The target is a PIN domain-containing protein from Bacteroidota.

Target sequence: MYLEYFQSKVTQSKFKKKCAMSGIDFLADTNFLIFTSQKNPIVEPFLDYNIGISFISEMELLGVFSISKNQKNSMQSIINECFVIEMSAEIKKKAIQIKQKHKLKLPDSIIAATAILYNLPFITSHTDFKNIKDLNLIFIEQ

Starting binder: SDAELRERLTEQIRGLIRENTRLNHELDRLKEEGAPPEAIERARDAAQATLERILELLDRAAAVIRRMSQ

Predicted complex (target, then binder):
Amino acid sequence: MYLEYFQSKVTQSKFKKKCAMSGIDFLADTNFLIFTSQKNPIVEPFLDYNIGISFISEMELLGVFSISKNQKNSMQSIINECFVIEMSAEIKKKAIQIKQKHKLKLPDSIIAATAILYNLPFITSHTDFKNIKDLNLIFIEQ
Amino acid sequence: SDAELRERLTEQIRGLIRENTRLNHELDRLKEEGAPPEAIERARDAAQATLERILELLDRAAAVIRRMSQ
Repeated sequence: MYLEYFQSKVTQSKFKKKCAMSGIDFLADTNFLIFTSQKNPIVEPFLDYNIGISFISEMELLGVFSISKNQKNSMQSIINECFVIEMSAEIKKKAIQIKQKHKLKLPDSIIAATAILYNLPFITSHTDFKNIKDLNLIFIEQ
Repeated sequence: SDAELRERLTEQIRGLIRENTRLNHELDRLKEEGAPPEAIERARDAAQATLERILELLDRAAAVIRRMSQ
């Protein structure tokens, strides 16, 4: 019952995301989902909100070498509670501009571009984002 | 009650998120239109102020949540 409730809610949320961007409250980086899987209390204030992530973060979390089936399923359940924002031509164009202006690695440039284009507050513990003035940063520290 | 306080904080924070998003959208338009630098900076400062308020309320929400789990 509880798992069925979550999976039903996530399926409807993904359809809603494709129809309306205004449903996302925060964009979060990959580490936020790792903290969530660890039940780190730092994420607890955010669990009442609609969390978006870049497809980059989905790839990083599921693409872990030697990930066990149980760990993959657990992480997939957490990702399914998020709104995954896919690559677009606009995100690509903005990420190129960011990478030209800031010495940010390509994955981080795509994530930053996503936050800027969607005008979302961005939750991260990664200090490299602090140098990007147009990025609305919510910095979290352990 | 702490449950009611948590709910009110969530509502306040969500309202500030919407305002922050609106202000950043306005900032984007001002830059695109070539507005004077002082107008751009005021818009940036307003957006930053809402972000700082969100952070303050998130800290309060974290304290309430910790209290509720004891």

All structures and binding effects here are computed, and would need experiments to confirm them.

## Step 1: Asn20Gln

What does lengthening the binder's Asn20, in helix 2, to glutamine do? It is predicted to weaken binding greatly. Asn20 only grazes the target's Pro121 and Asn136, and the variant cannot be placed reliably on the target. Such light contacts do not explain the loss, and the starting design remains the running best.

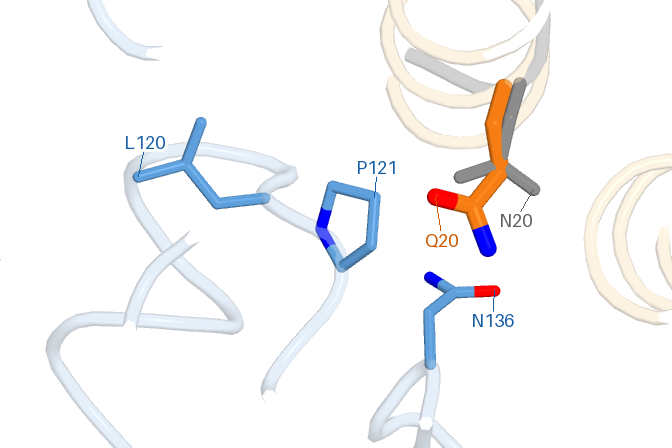
Asn20Gln overlaid on the earlier pose, with the old side chain gray, the new one orange, and target Leu120, Pro121 and Asn136 blue. These views use one predicted model apiece and draw its polar contacts as dashes; some don't hold up in repeat predictions, and the text doesn't count them.

## Step 2: Ile17Pro

How does the binder fare with Ile17Pro, early in helix 2? Predicted binding weakens sharply, and the change is dropped. Ile17 rests against the target's Asp25, Phe26, Tyr49 and Pro121, while the variant has no dependable bound structure. Proline is shorter and restricts the backbone, which may be costly in this sequence.

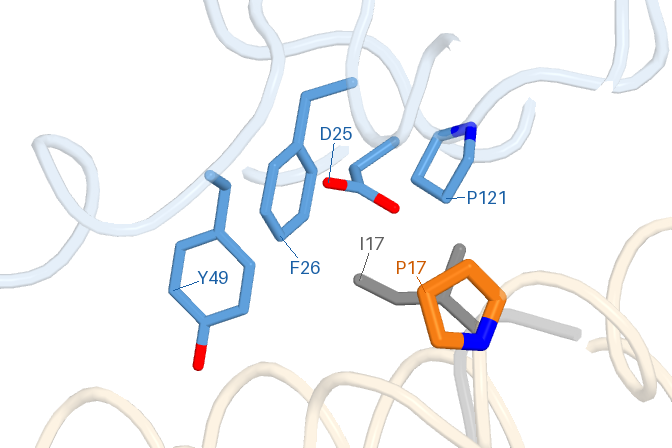
Ile17Pro overlaid on the earlier pose, beside target Asp25, Phe26, Tyr49 and Pro121.

## Step 3: Ala62Gly

Does removing a methyl group from helix 3 with Ala62Gly matter? Predicted binding is about the same, so Ala62 stays. Either residue just brushes the target's Pro45. The binder's Ile17 loses touch with target Tyr49, and its Ile65 with target Pro45, apparently at little cost.

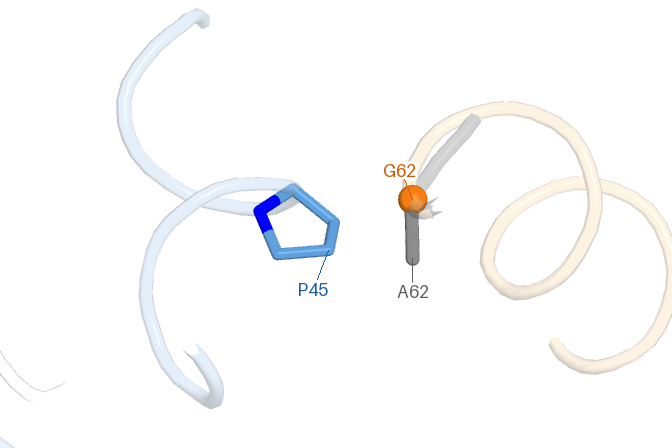
Ala62Gly beside target Pro45.

## Step 4: Asn24Arg

What follows from Asn24Arg in helix 2? The change is predicted to strengthen binding greatly, and it joins the running best. Asn24 lies against the target's Asn119 and hydrogen-bonds to its Asn136. Arginine contacts both, reaches target Asp134 as well, and hydrogen-bonds to that residue's backbone. A long side chain tipped with hydrogen-bond donors seems to suit this polar patch.

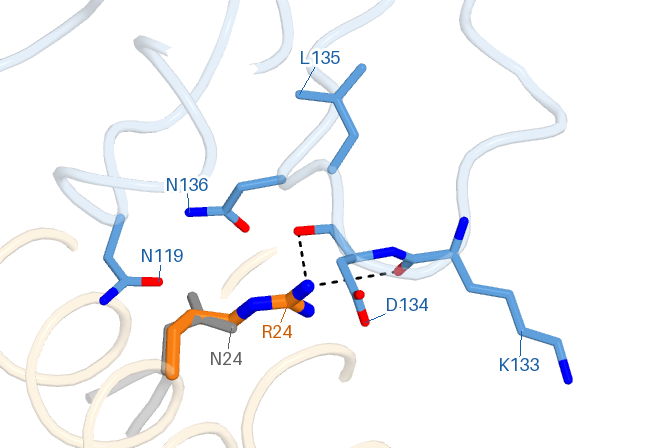
Asn24Arg with target Asn119, Asp134 and Asn136.

## Step 5: Arg14Tyr and Val64Ala

What happens when Arg14Tyr, in the loop after helix 1, accompanies Val64Ala in helix 3? Together they are predicted to weaken binding severely, and neither is kept. Arg14 forms a salt bridge with the target's Asp25 and leans on its Tyr49, whereas Val64 has no lasting target contact. The variant finds no convincing placement. Losing the charge pair may contribute, but the two effects cannot be separated.

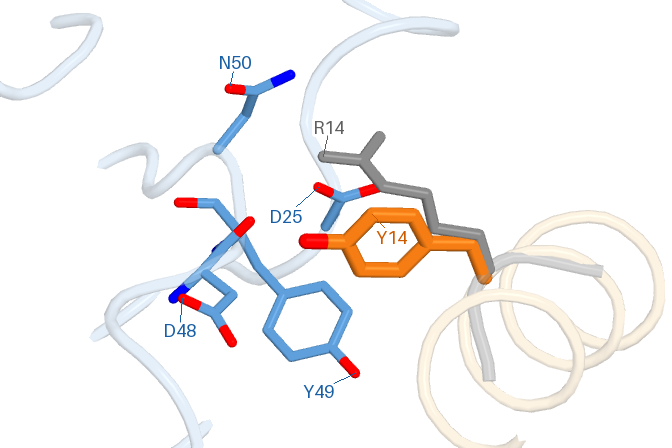
Arg14Tyr overlaid on the earlier pose, near target Asp25, Asp48 and Tyr49.

## Step 6: Ile17Pro

How does Ile17Pro behave with Arg24 now in the binder? Binding is again predicted to be much weaker, so Ile17 stays. Here isoleucine touches the target's Asp25, Phe26 and Pro121, while proline leaves the bound arrangement uncertain. Arg24 is evidently not enough to offset the change.

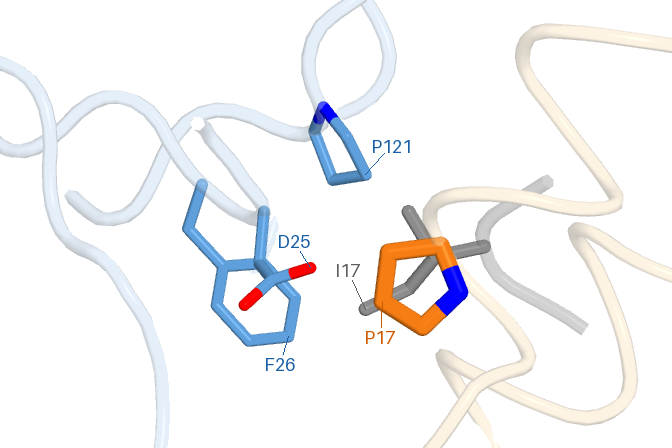
Ile17Pro with target Asp25, Phe26 and Pro121.

## Step 7: Glu41Arg

What does reversing a charge in helix 3 with Glu41Arg do? It leaves predicted binding essentially unchanged and is not carried forward. Neither side chain makes steady contact with the target, which probably explains the indifference.

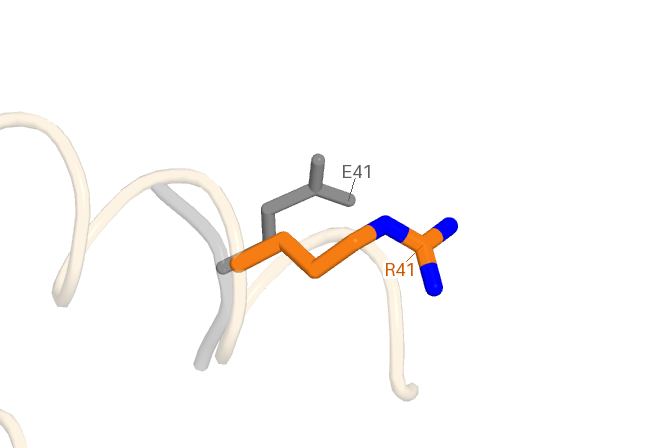
Glu41Arg, with no target residue near enough to draw.

## Step 8: Ala61Lys

How does Ala61Lys, farther along helix 3, affect the design? It is predicted to strengthen binding and enters the running best. Alanine has no steady partner, but lysine lies against the target's Pro45, hydrogen-bonds to its backbone and forms a salt bridge with target Asp48. The binder's Thr10 also gains a backbone hydrogen bond to target Tyr49. Reach and positive charge plausibly work together here.

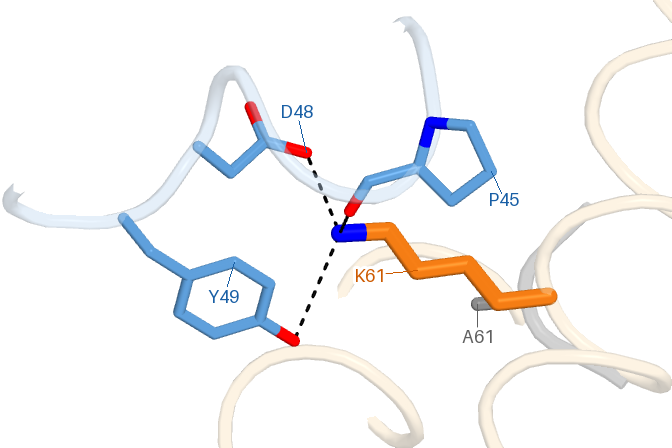
Ala61Lys with target Pro45, Asp48 and Tyr49.

## Step 9: Ile13Lys and Arg44Glu

What comes of pairing Ile13Lys in helix 1 with Arg44Glu in helix 3? Predicted binding falls steeply, and both are discarded. Ile13 sits against the target's Tyr49, and Arg44 forms a salt bridge with target Asp134, though close to the like charge of target Lys133. No reliable complex emerges for the variant. Charge at a hydrophobic contact, repulsion from Asp134, or both could be responsible.

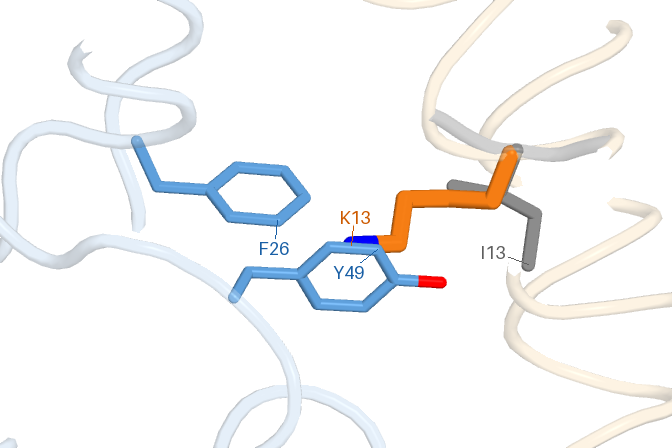
Ile13Lys overlaid on the earlier pose, beside target Phe26 and Tyr49.

## Step 10: Arg24Val

What if Arg24Val puts a short, branched side chain in helix 2? This is predicted to weaken binding greatly, so Arg24 stays. Valine still touches the target's Asn119 but loses the contact with its Asn136 and the hydrogen bond to its Asp134 backbone. Elsewhere, binder His25 and Asp28 lose interactions with target Asn119, and binder Leu58 with target Ile138. Valine appears too short and nonpolar for this patch.

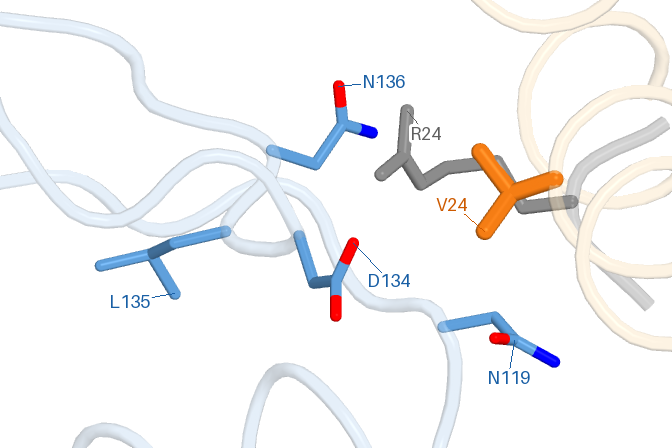
Arg24Val with target Asn119, Asp134 and Asn136.

## Step 11: Arg14Leu and Leu55Phe

How do Arg14Leu in the loop and Leu55Phe in helix 3 fare together? Modelled binding is far weaker, and the pair is dropped. Arg14 engages the target's Asp25, Tyr49 and Asp48 backbone, while Leu55 rests on target Ile138. The variant's position is unresolved. Leucine cannot make arginine's polar bonds and phenylalanine may crowd Ile138, but neither change is tested alone.

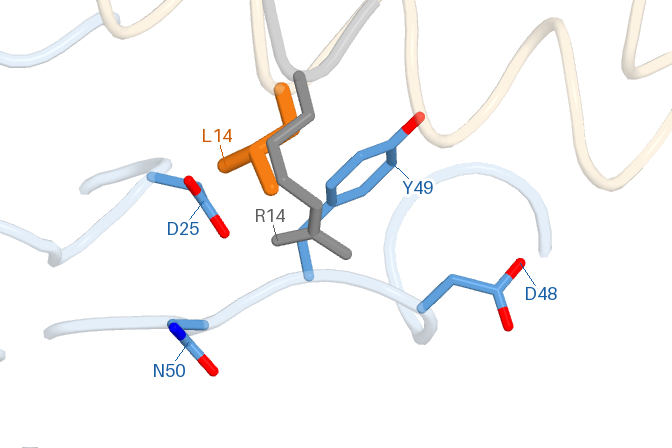
Arg14Leu overlaid on the earlier pose, near target Asp25, Asp48 and Tyr49.

## Step 12: Ile54Ala and Leu58Lys

What is the effect of Ile54Ala with Leu58Lys, a turn apart in helix 3? They are predicted to weaken binding sharply and are not kept. Ile54 skims the target's Ile138, and Leu58 nestles against its Phe46 and Ile138. The variant has no trustworthy bound model. Trimming one side chain and charging the other probably suits this hydrophobic surface poorly, though their shares are unknown.

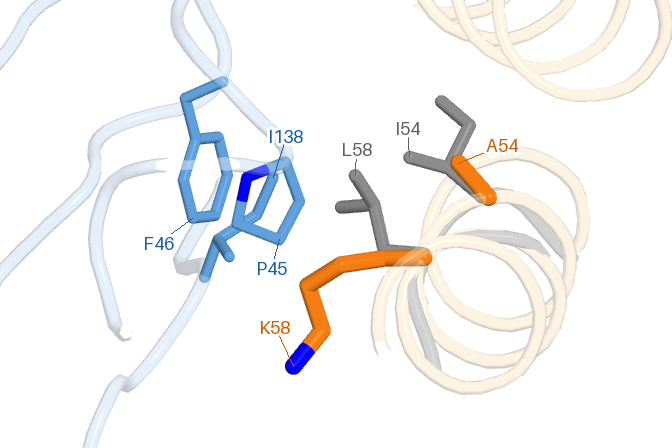
Leu58Lys and Ile54Ala overlaid on the earlier pose, with target Pro45, Phe46 and Ile138.

## Step 13: Leu55Met

Does Leu55Met in helix 3 make a difference? Computed binding stays about level, and Leu55 is retained. Both side chains lie against the target's Ile138, suggesting that either hydrophobic residue serves. Meanwhile target Pro45 gains contact with the binder's Leu58 and loses it with Ile65.

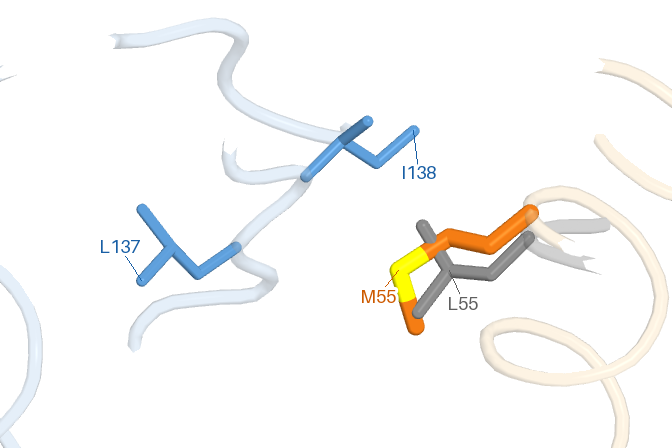
Leu55Met beside target Leu137 and Ile138.

## Step 14: Ile13Gln

How does the binder respond to Ile13Gln in helix 1? A large loss of binding is predicted, so Ile13 stays. Glutamine keeps isoleucine's contact with the target's Tyr49, but binder Thr10 loses its backbone hydrogen bond to that residue. The aromatic ring may favor a hydrophobic neighbor, which would also fit the result with lysine in step 9.

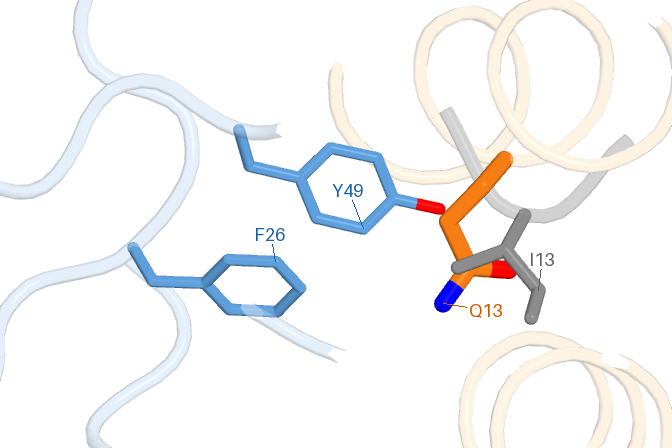
Ile13Gln beside target Phe26 and Tyr49.

## Step 15: Asp28Tyr

What does Asp28Tyr do in helix 2? It is predicted to weaken binding and is set aside. Aspartate hydrogen-bonds to the target's Asn119, whereas tyrosine finds no steady partner. The missing bond is a likely cause.

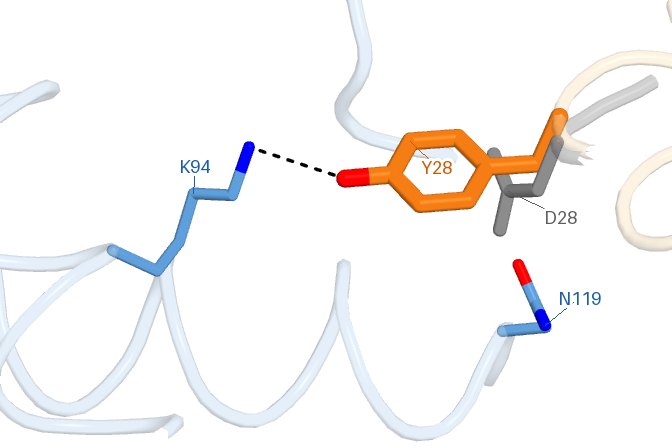
Asp28Tyr with target Lys94 and Asn119.

## Step 16: Ile17Pro and His25Asp

What happens when Ile17Pro comes with His25Asp, both in helix 2? The pair is predicted to strengthen binding greatly, and both enter the running best. Pro17 keeps contact with the target's Asp25 and Phe26 but gives up its Tyr49 and Pro121. The binder's new Asp25 hydrogen-bonds to target Asn119 as histidine does, without the accompanying packing.

Elsewhere, binder Ile54 gains contact with target Phe26, and binder Leu58 with target Pro45. The binder's Arg6 and Arg14 lose their salt bridges, and Arg14 leaves target Tyr49. The binder may be settling differently, but these contacts do not clearly explain the reversal from steps 2 and 6. His25Asp is never tested alone, and Lys61 has arrived since those steps, so no single change earns the credit.

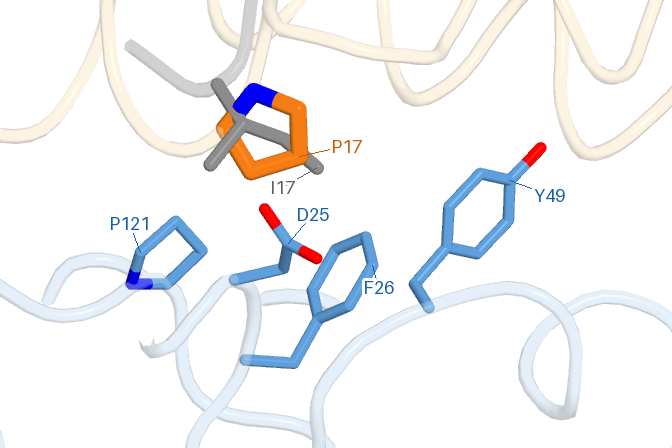
Ile17Pro with target Asp25, Phe26, Tyr49 and Pro121.

## Step 17: Thr21Ser and Leu51Trp

Where do Thr21Ser in helix 2 and Leu51Trp in helix 3 lead? Predicted binding hardly moves, and neither is adopted. Serine keeps threonine's hydrogen bond to the target's Asn119 backbone but loses the packing there. Leu51 touches target Ile138, and tryptophan adds target Pro121, Asn136 and Leu137. Other contacts come and go, including the loss of binder Arg24's bond to target Asp134, so gains and losses may cancel.

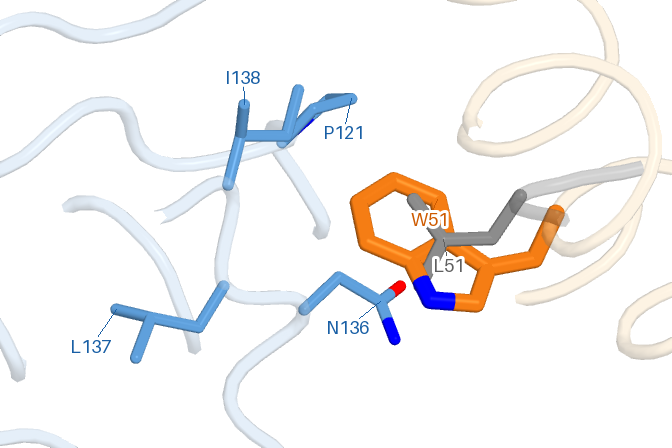
Leu51Trp with target Pro121, Asn136, Leu137 and Ile138.

## Step 18: Arg14His and Arg24Lys

What results from Arg14His in the loop with Arg24Lys in helix 2? Binding is predicted to be much the same, and the running best stands. Histidine loses the hydrogen bond to the target's Asp48 backbone and only grazes its Tyr49. Lysine still lies along target Asn119 and Asn136, without bonding to the Asp134 backbone. Neither hydrogen bond seems essential in this design.

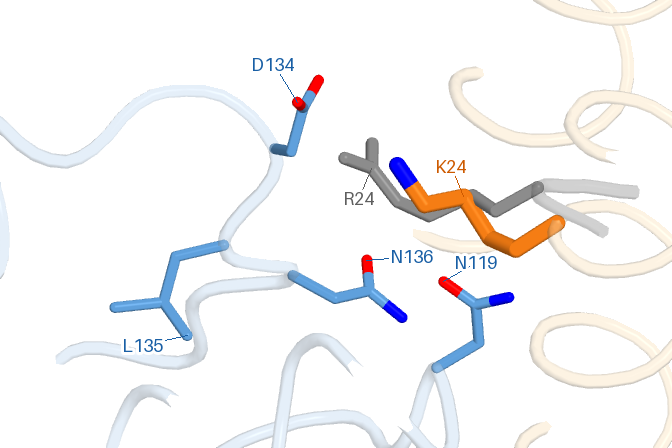
Arg24Lys with target Asn119, Asp134 and Asn136.

## The final design

The best design overall carries Ile17Pro, Asn24Arg, His25Asp and Ala61Lys, and is predicted to bind far more strongly than the starting binder.

Final sequence: SDAELRERLTEQIRGLPRENTRLRDELDRLKEEGAPPEAIERARDAAQATLERILELLDRKAAVIRRMSQ

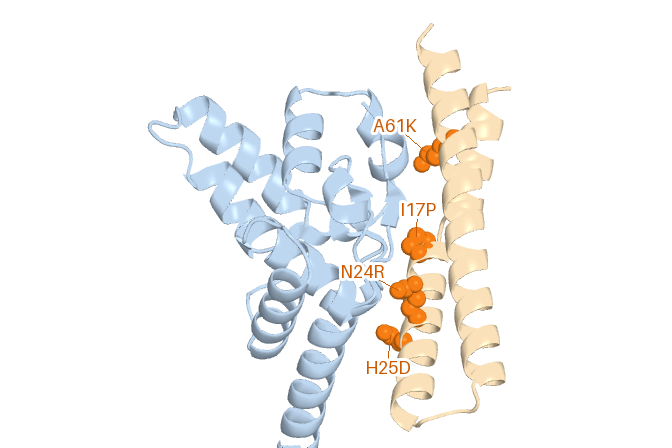
The final complex, with the target pale blue, the binder pale orange and the changed side chains as orange spheres.

## What this target wants

The predictions favor hydrophobic binder residues against the target's nonpolar side chains: Ile13 on Tyr49, Ile54 on Phe26, Leu51 and Leu55 on Ile138, and Leu58 across Pro45, Phe46 and Ile138. Methionine is tolerated at binder position 55.

Around these, they favor long, positive side chains at binder position 24, along target Asn119 and Asn136, and at 61, by target Pro45 and Asp48. The binder's Thr21, Asp25 and Asp28 supply hydrogen bonds to target Asn119. Proline at binder position 17 is favored only in the design that also has Asp25 and Lys61.

In the binder, the predictions argue against glutamine at 13 or 20, valine at 24 and tyrosine at 28. With less certainty, because the changes come in pairs, they also disfavor lysine at 13 or 58, tyrosine or leucine at 14, and glutamate at 44.